Editing a nanobody against the addiction module toxin RelE

The target, RelE from Alphaproteobacteria: MDKAPVHTVVATLAFQKRAKALGVSEAELNAIYDLYQSNPGFGKVEPRTGGLRKGRVAKAATGKSGGYRVFSFFADAANPVFLLWMIDKTDDDSLTGEQKNAFKAALAKLKKELRK

The starting nanobody: QVQLVESGGGSVQAGGSLRLSCAASGSTSSPSNMGWFRQAPGKEREGVAALRWRSGSAYYANSVKGRFTVSLDNAKNTVYLQMNSLKPEDTALYYCAALYVDKDDDGDEVAIYYWGQGTQVTVSA

Folding the sequences together gives this model.
Amino acid sequence: MDKAPVHTVVATLAFQKRAKALGVSEAELNAIYDLYQSNPGFGKVEPRTGGLRKGRVAKAATGKSGGYRVFSFFADAANPVFLLWMIDKTDDDSLTGEQKNAFKAALAKLKKELRK
Amino acid sequence: QVQLVESGGGSVQAGGSLRLSCAASGSTSSPSNMGWFRQAPGKEREGVAALRWRSGSAYYANSVKGRFTVSLDNAKNTVYLQMNSLKPEDTALYYCAALYVDKDDDGDEVAIYYWGQGTQVTVSA
């Protein structure tokens, strides 16, 4: 079958290690990758992070209140979406201020690389 | 509230074929992605095949490529899994799953996976 366009997803090593640490099943992880391949701009930009998006992914059968938060960066359609971090809402509500500052710095560097 | 209704499971001899169906209802929108997962006794649940709804793009696990085909009926919000050349290793509980993008109580987007109850496929040697 001729392939319709899908967007490139780059899951960083940190994201992959974090997903494993949270016990995310391979089925759930593949579903998350498929979500971003189809919807690279999924999520809402977190304030003061330089463009980090927080996407909400509910676990099966738990409804909208539970599940994972996936942190991503998507500059534009000419670039991959980067999956950078992940939290389980039952353990954490959001990133710490320190984590936000670290991501802001990392995103500033990434943005410079993409402009090259 | 989305409901997934699976059908078509059963027992078949090796080399045979089965066709699974999964119909989604309870939403005014189409799913973003829809597909099939399976879980054999003592193993982790694994992805088998999936479709991106808008494009019709399909993804297959390496173990089923060339033997399984996923397709959709847009009008019925239904995905099918045609399983040919079945092997005893294909014996598993097969789950339909659908991904919808919906809104939470604050109006923010949330991706929600819905799962069917599963349909048993048993392949005899």

The site combines a helical face of the target, including Ala31, Asp34 and Leu35, with the strand residues Arg56 and Val57 and neighbouring loops. The nanobody's CDR3 runs along that strand and reaches the target's Phe42 and Lys64, while CDR1 and CDR2 lie near the end of the helix. Both chains are numbered sequentially, not by an antibody scheme. All structures and outcomes here are computed predictions, not experimental measurements. Each mutant is compared with the parent sequence, meaning the best design so far.

Val110→Trp with Ala111→Ser, both in CDR3, underperforms in silico. In the parent sequence, Val110 lies against the target's Arg56 and Lys64. Ala111 nestles among the target's Leu35, Phe42 and Val57, its backbone hydrogen-bonded to Arg56 and Ala58. The mutant has no reliable pose, and either the added bulk or the added polarity could be responsible.

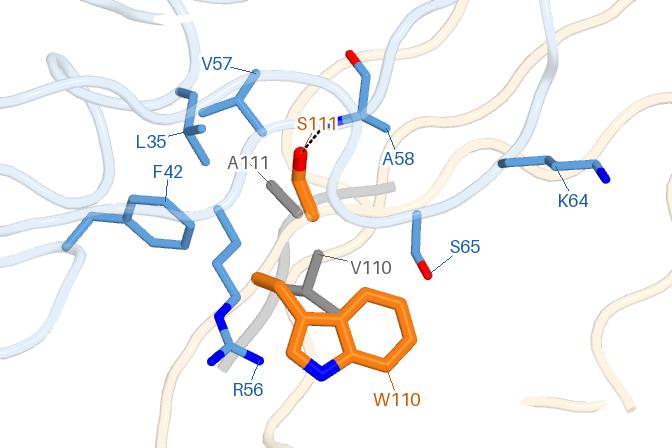
Val110→Trp and Ala111→Ser near the target's Leu35, Phe42, Arg56 and Lys64, with old side chains gray, new ones orange and target residues blue. These views use one predicted model apiece and draw its polar contacts as dashes; the discussion ignores those that don't recur across predictions.

Asn33→Leu in CDR1 with Asp104→Ser in CDR3 is predicted to diminish binding. Asn33 only grazes the target's Asp34, whereas Asp104 forms a salt bridge with the target's Arg56. Losing that charge pair is a plausible cost, but the mutant's placement is uncertain and the edits cannot be separated.

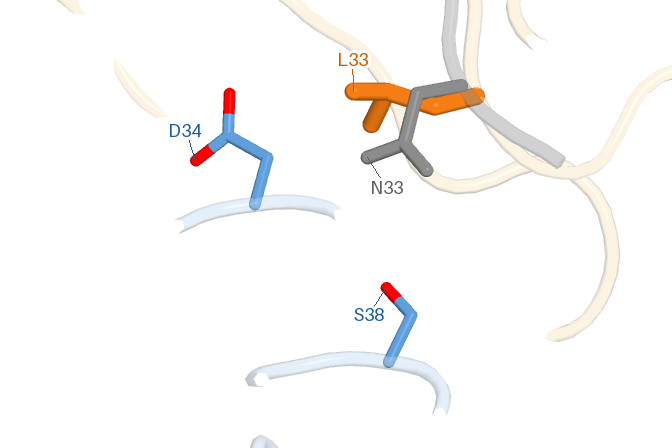
Asn33→Leu beside the target's Asp34 and Ser38.

With Ala111→Ser alone, predicted affinity decreases. No convincing pose emerges, but the edit is now isolated. Serine adds just a hydroxyl, which is probably poorly compensated among the target's nonpolar Leu35, Phe42 and Val57.

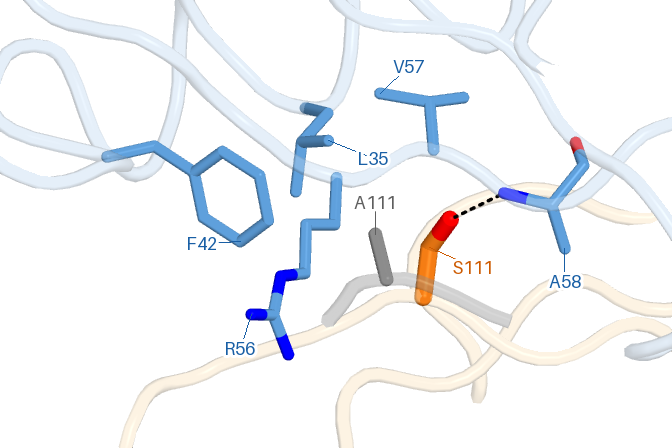
Ala111→Ser among the target's Leu35, Phe42 and Val57.

Ala111→Tyr makes the modelled interface deteriorate sharply. Again the complex is unresolved. Backbone hydrogen bonds hold this position close to the target's strand, so I infer that there is too little room for a ring.

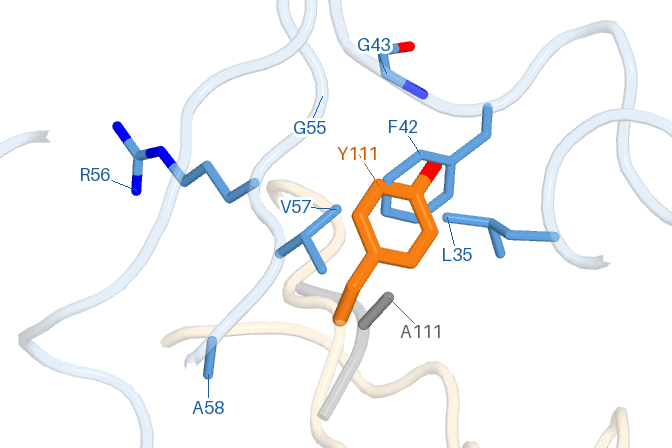
Ala111→Tyr laid onto the parent's pose, with the target's Leu35, Phe42 and Arg56 to Ala58.

Gly56→Gln in CDR2 with Leu99→Ile in CDR3 leaves predicted affinity about unchanged. Gly56 brushes the target's Met1, and glutamine finds no lasting partner. Isoleucine meets the target's Leu35 as leucine does, a like-for-like hydrophobic exchange. The binder's Asn33 gains a hydrogen bond to the target's Ser38, but the parent sequence stays.

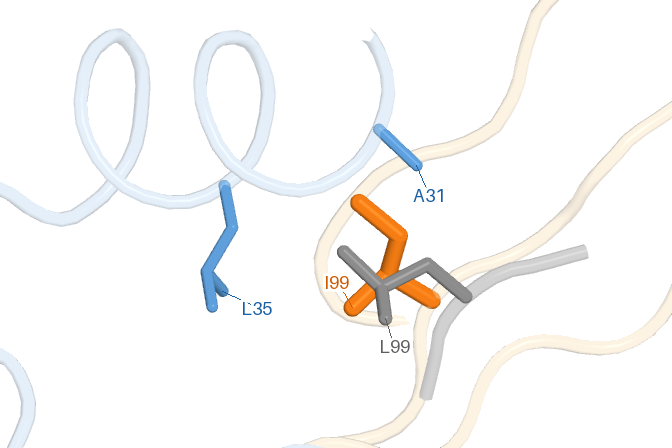
Leu99→Ile near the target's Ala31 and Leu35.

For Glu109→Tyr in CDR3, the predicted effect is negative. Glutamate rests against the target's Phe42, which might seem to invite an aromatic partner, yet the mutant cannot be placed with confidence. The ring may not fit, or may disturb the loop.

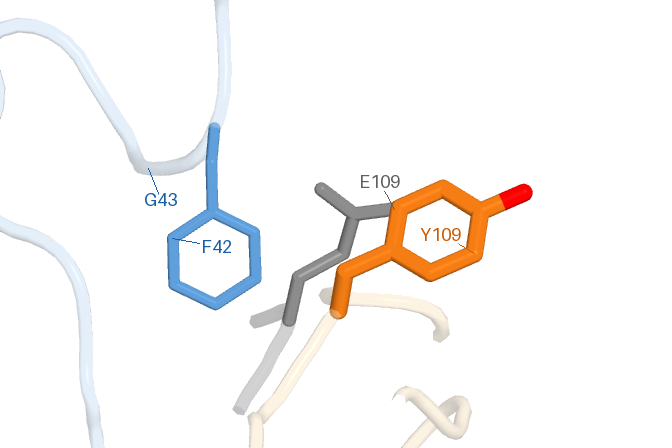
Glu109→Tyr beside the target's Phe42 and Gly43.

Val101→Met in CDR3 performs much like the parent sequence in silico and is not kept. Both hydrophobic side chains contact the target's Phe42. Elsewhere, the binder's Asn33 and Tyr113 gain hydrogen bonds while its Arg52 loses a salt bridge to the target's Asp34, so the shifts may offset each other.

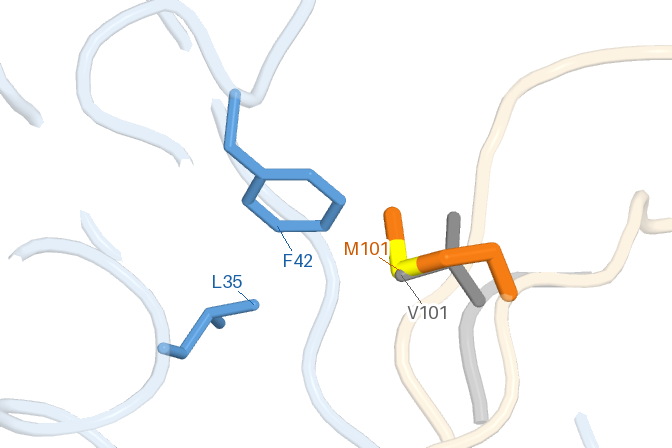
Val101→Met near the target's Leu35 and Phe42.

When Ala50→Gln in CDR2 is paired with Ala111→Met, predicted affinity decreases. Ala50 has no persistent target contact, and the mutant gives no trustworthy pose. Crowding by methionine beside the target's Leu35 and Val57 would fit the earlier results, though glutamine could also contribute.

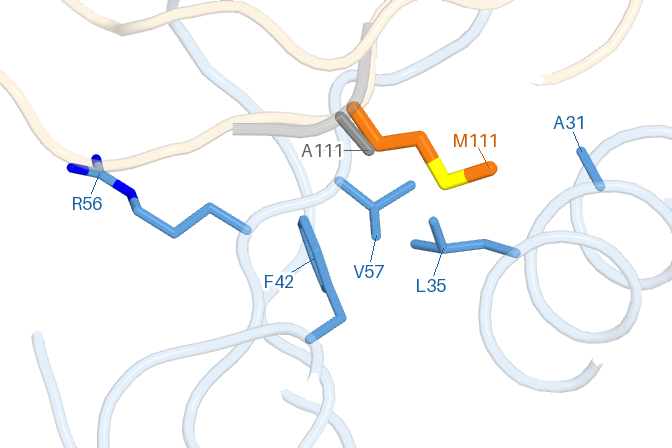
Ala111→Met with the target's Leu35, Phe42 and Val57.

Arg52→Lys with Ser57→Arg, both in CDR2, underperforms in silico. Arg52 pairs with the target's Asp34 and hydrogen-bonds to its Gln37 and Ser38, while Ser57 just skims the target's Val6. Lysine keeps the charge with a different geometry, and the new arginine adds bulk and charge. Without a dependable pose, the cause remains open.

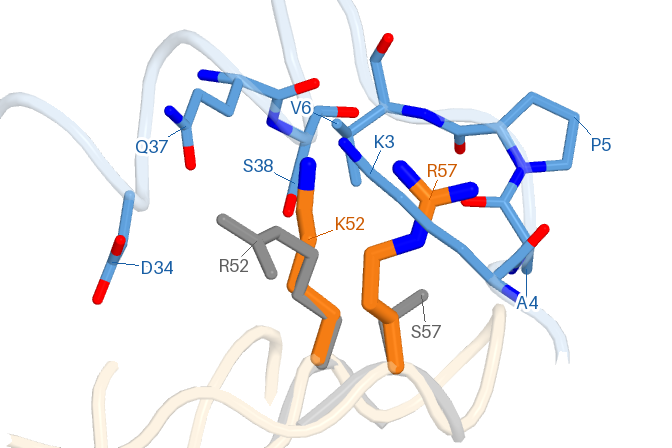
Arg52→Lys and Ser57→Arg laid onto the parent's pose, near the target's Val6, Asp34, Gln37 and Ser38.

Ile112→Glu in CDR3 is predicted to boost binding greatly, and this mutant becomes the parent sequence. Isoleucine packs against the target's Ala58 and Lys64, whereas glutamate scarcely reaches either. The new contacts are elsewhere: the binder's Ser32, Phe37 and Arg54 meet the target's Leu35, Ala60 and Ser38, respectively, while its Tyr113 leaves Ala31. An acid may suit this lysine-rich target loop or let the nanobody settle differently, but no direct salt bridge accounts for the gain.

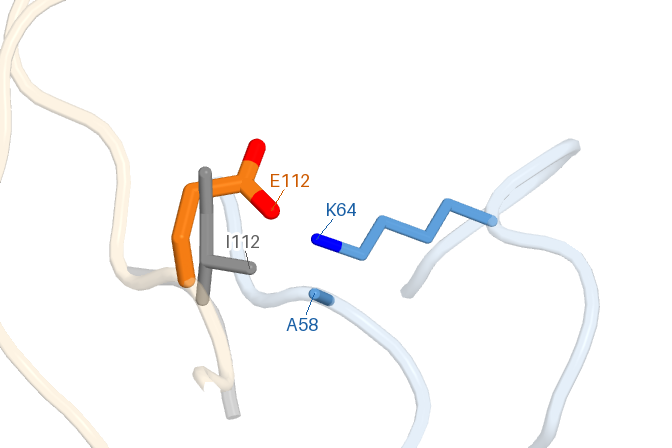
Ile112→Glu beside the target's Ala58 and Lys64.

With Asn33→Thr, predicted affinity decreases steeply. In the new parent sequence, Asn33 contacts the target's Ala31 and Asp34 and hydrogen-bonds to the latter. Threonine keeps the Ala31 contact and the hydrogen bond, losing only the packing against Asp34. So small a change does not explain so large a drop.

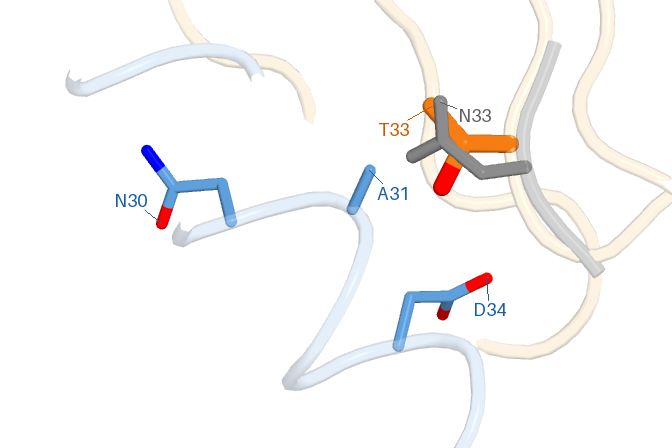
Asn33→Thr near the target's Asn30, Ala31 and Asp34.

Ser32→Val in CDR1 with Tyr113→Trp in CDR3 outperforms in silico, and both edits are carried forward. Valine retains serine's contact with the target's Leu35 and adds Asp34. Tyrosine lies along the target's Ala58, Lys59 and Ala60; tryptophan gives up Lys59, reaches Ala31 and hydrogen-bonds to the Ala58 backbone. Both plausibly cover more nonpolar surface, and small alanines suit a broad ring, but neither edit can claim the gain alone.

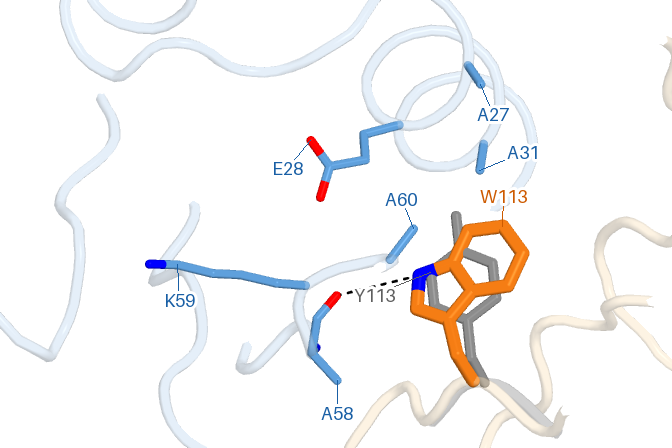
Tyr113→Trp among the target's Ala31, Ala58, Lys59 and Ala60.

Val110→Ile with Ala111→Tyr has a strongly negative predicted effect. The parent sequence has Val110 against the target's Arg56 and Ala111 against its Leu35 and Val57, but the mutant settles into no clear pose. Tyrosine is the likelier cause, given its earlier result alone.

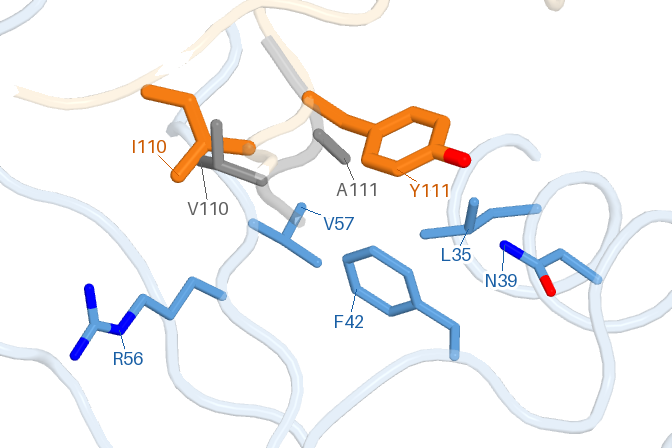
Val110→Ile and Ala111→Tyr near the target's Leu35, Arg56 and Val57.

Asn33→Pro makes little difference to predicted affinity and is not adopted. Proline keeps the contact with the target's Ala31 but cannot donate a hydrogen bond to Asp34, and the binder's Tyr59 also leaves Asp34. Since threonine keeps the bond at position 33 and fares far worse, local shape may matter more than the bond.

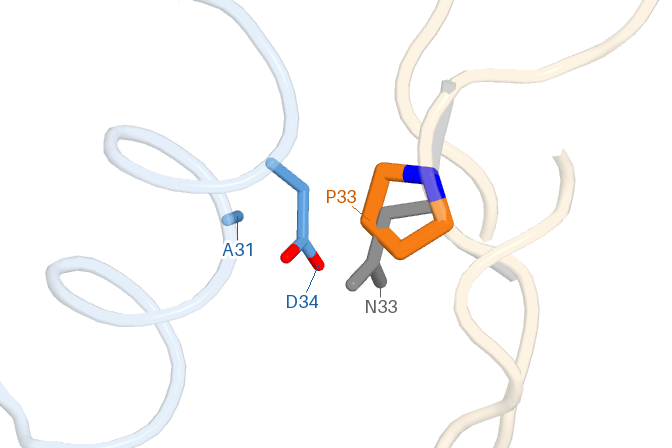
Asn33→Pro beside the target's Ala31 and Asp34.

On combining Asp104→Phe with Ala111→Leu, the modelled interface deteriorates markedly. Phenylalanine loses the salt bridge to the target's Arg56 and hardly contacts it, while the binder's Asp108 switches from the target's Lys44 to Arg56. Leucine preserves alanine's packing and backbone bonds. Lost charge pairing, strain around the larger leucine, or both could be at work.

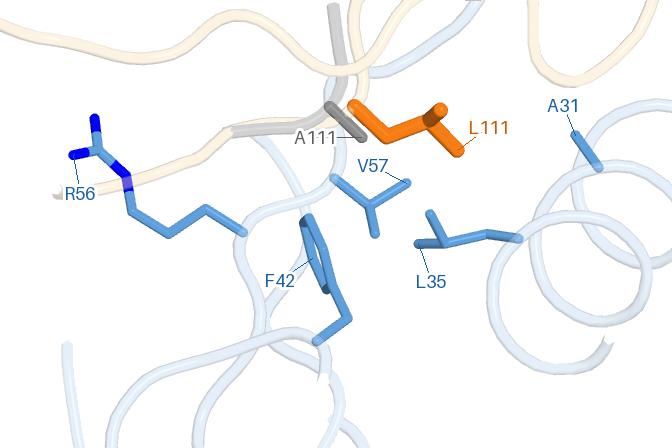
Ala111→Leu among the target's Leu35, Phe42, Arg56 and Val57.

For Glu109→Gly, the predicted effect is neutral, so the parent sequence stands. Glycine gives up most of the contact with the target's Phe42 and only grazes Arg56. The glutamate side chain therefore seems dispensable, which suggests that tyrosine's earlier cost comes from adding a ring.

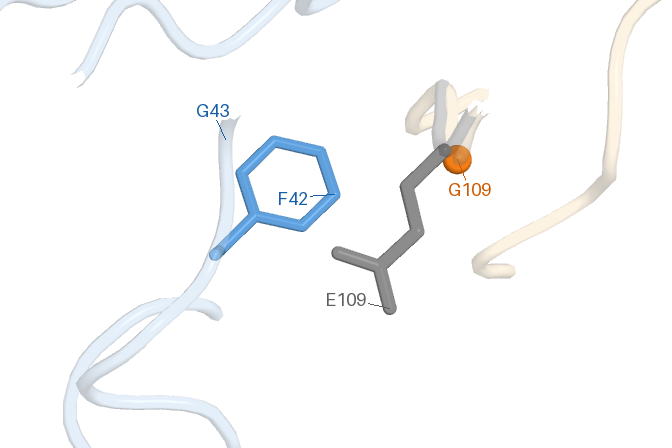
Glu109→Gly beside the target's Phe42 and Gly43.

Arg52→Pro with Arg54→Pro in CDR2 leaves the modelled interface about as good as before, and neither edit is retained. Pro52 still touches the target's Asp34 but loses the salt bridge and the hydrogen bond to Gln37. Pro54 keeps contact with the target's Ala4 but sheds arginine's hydrogen bonds to the Ala4 and Pro5 backbone. Meanwhile the binder's Tyr59 moves from the target's Asp34 to Glu26 and Ala27, perhaps compensating. The Arg52 network thus looks replaceable, at least in this background.

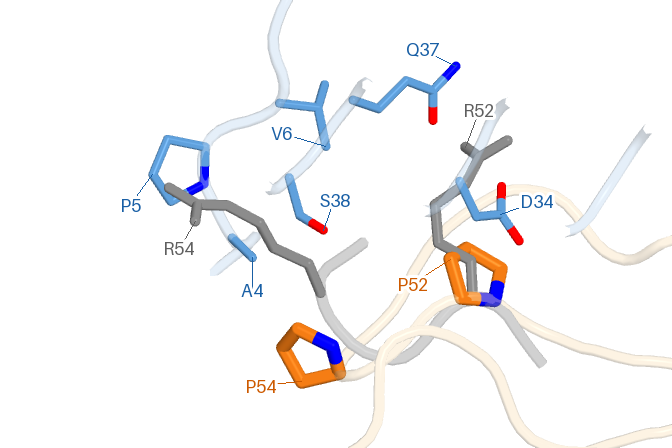
Arg52→Pro and Arg54→Pro near the target's Ala4, Pro5, Asp34 and Gln37.

The best design overall carries Ser32→Val, Ile112→Glu and Tyr113→Trp. It far outperforms the starting nanobody in silico, and its interface is predicted with confidence.

Its sequence: QVQLVESGGGSVQAGGSLRLSCAASGSTSSPVNMGWFRQAPGKEREGVAALRWRSGSAYYANSVKGRFTVSLDNAKNTVYLQMNSLKPEDTALYYCAALYVDKDDDGDEVAEWYWGQGTQVTVSA

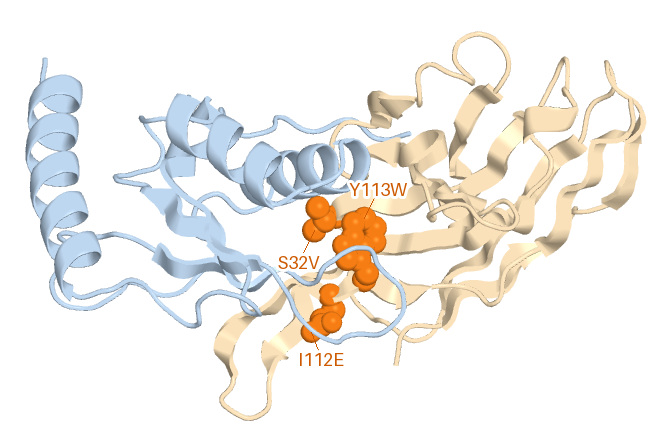
The final complex, with the target pale blue, the binder pale orange and side chains that differ from the start as orange spheres.

The predictions favor a binder whose CDR3 pairs backbone to backbone with the target's Arg56 and Ala58, with alanine at position 111 facing the target's Leu35 and Val57. Every mutant with a polar or larger residue there fares worse. They favor glutamate over isoleucine at binder position 112, near the target's Lys64, and nonpolar coverage from Val32 and Trp113 together, across the target's Leu35, Ala31, Ala58 and Ala60. The binder's Asp104 and Asp108 complement the target's Arg56 and Lys44 and seem worth keeping, although Asp104 is only replaced alongside other edits and Asp108 is untested.

On the binder, positions 99 and 101 accept the hydrophobic swaps tried, and the CDR2 arginines can give way jointly to proline. Position 33 takes asparagine or proline, and position 109 glutamate or glycine. The predictions argue against threonine at 33, tyrosine at 109 and, most consistently, replacing Ala111.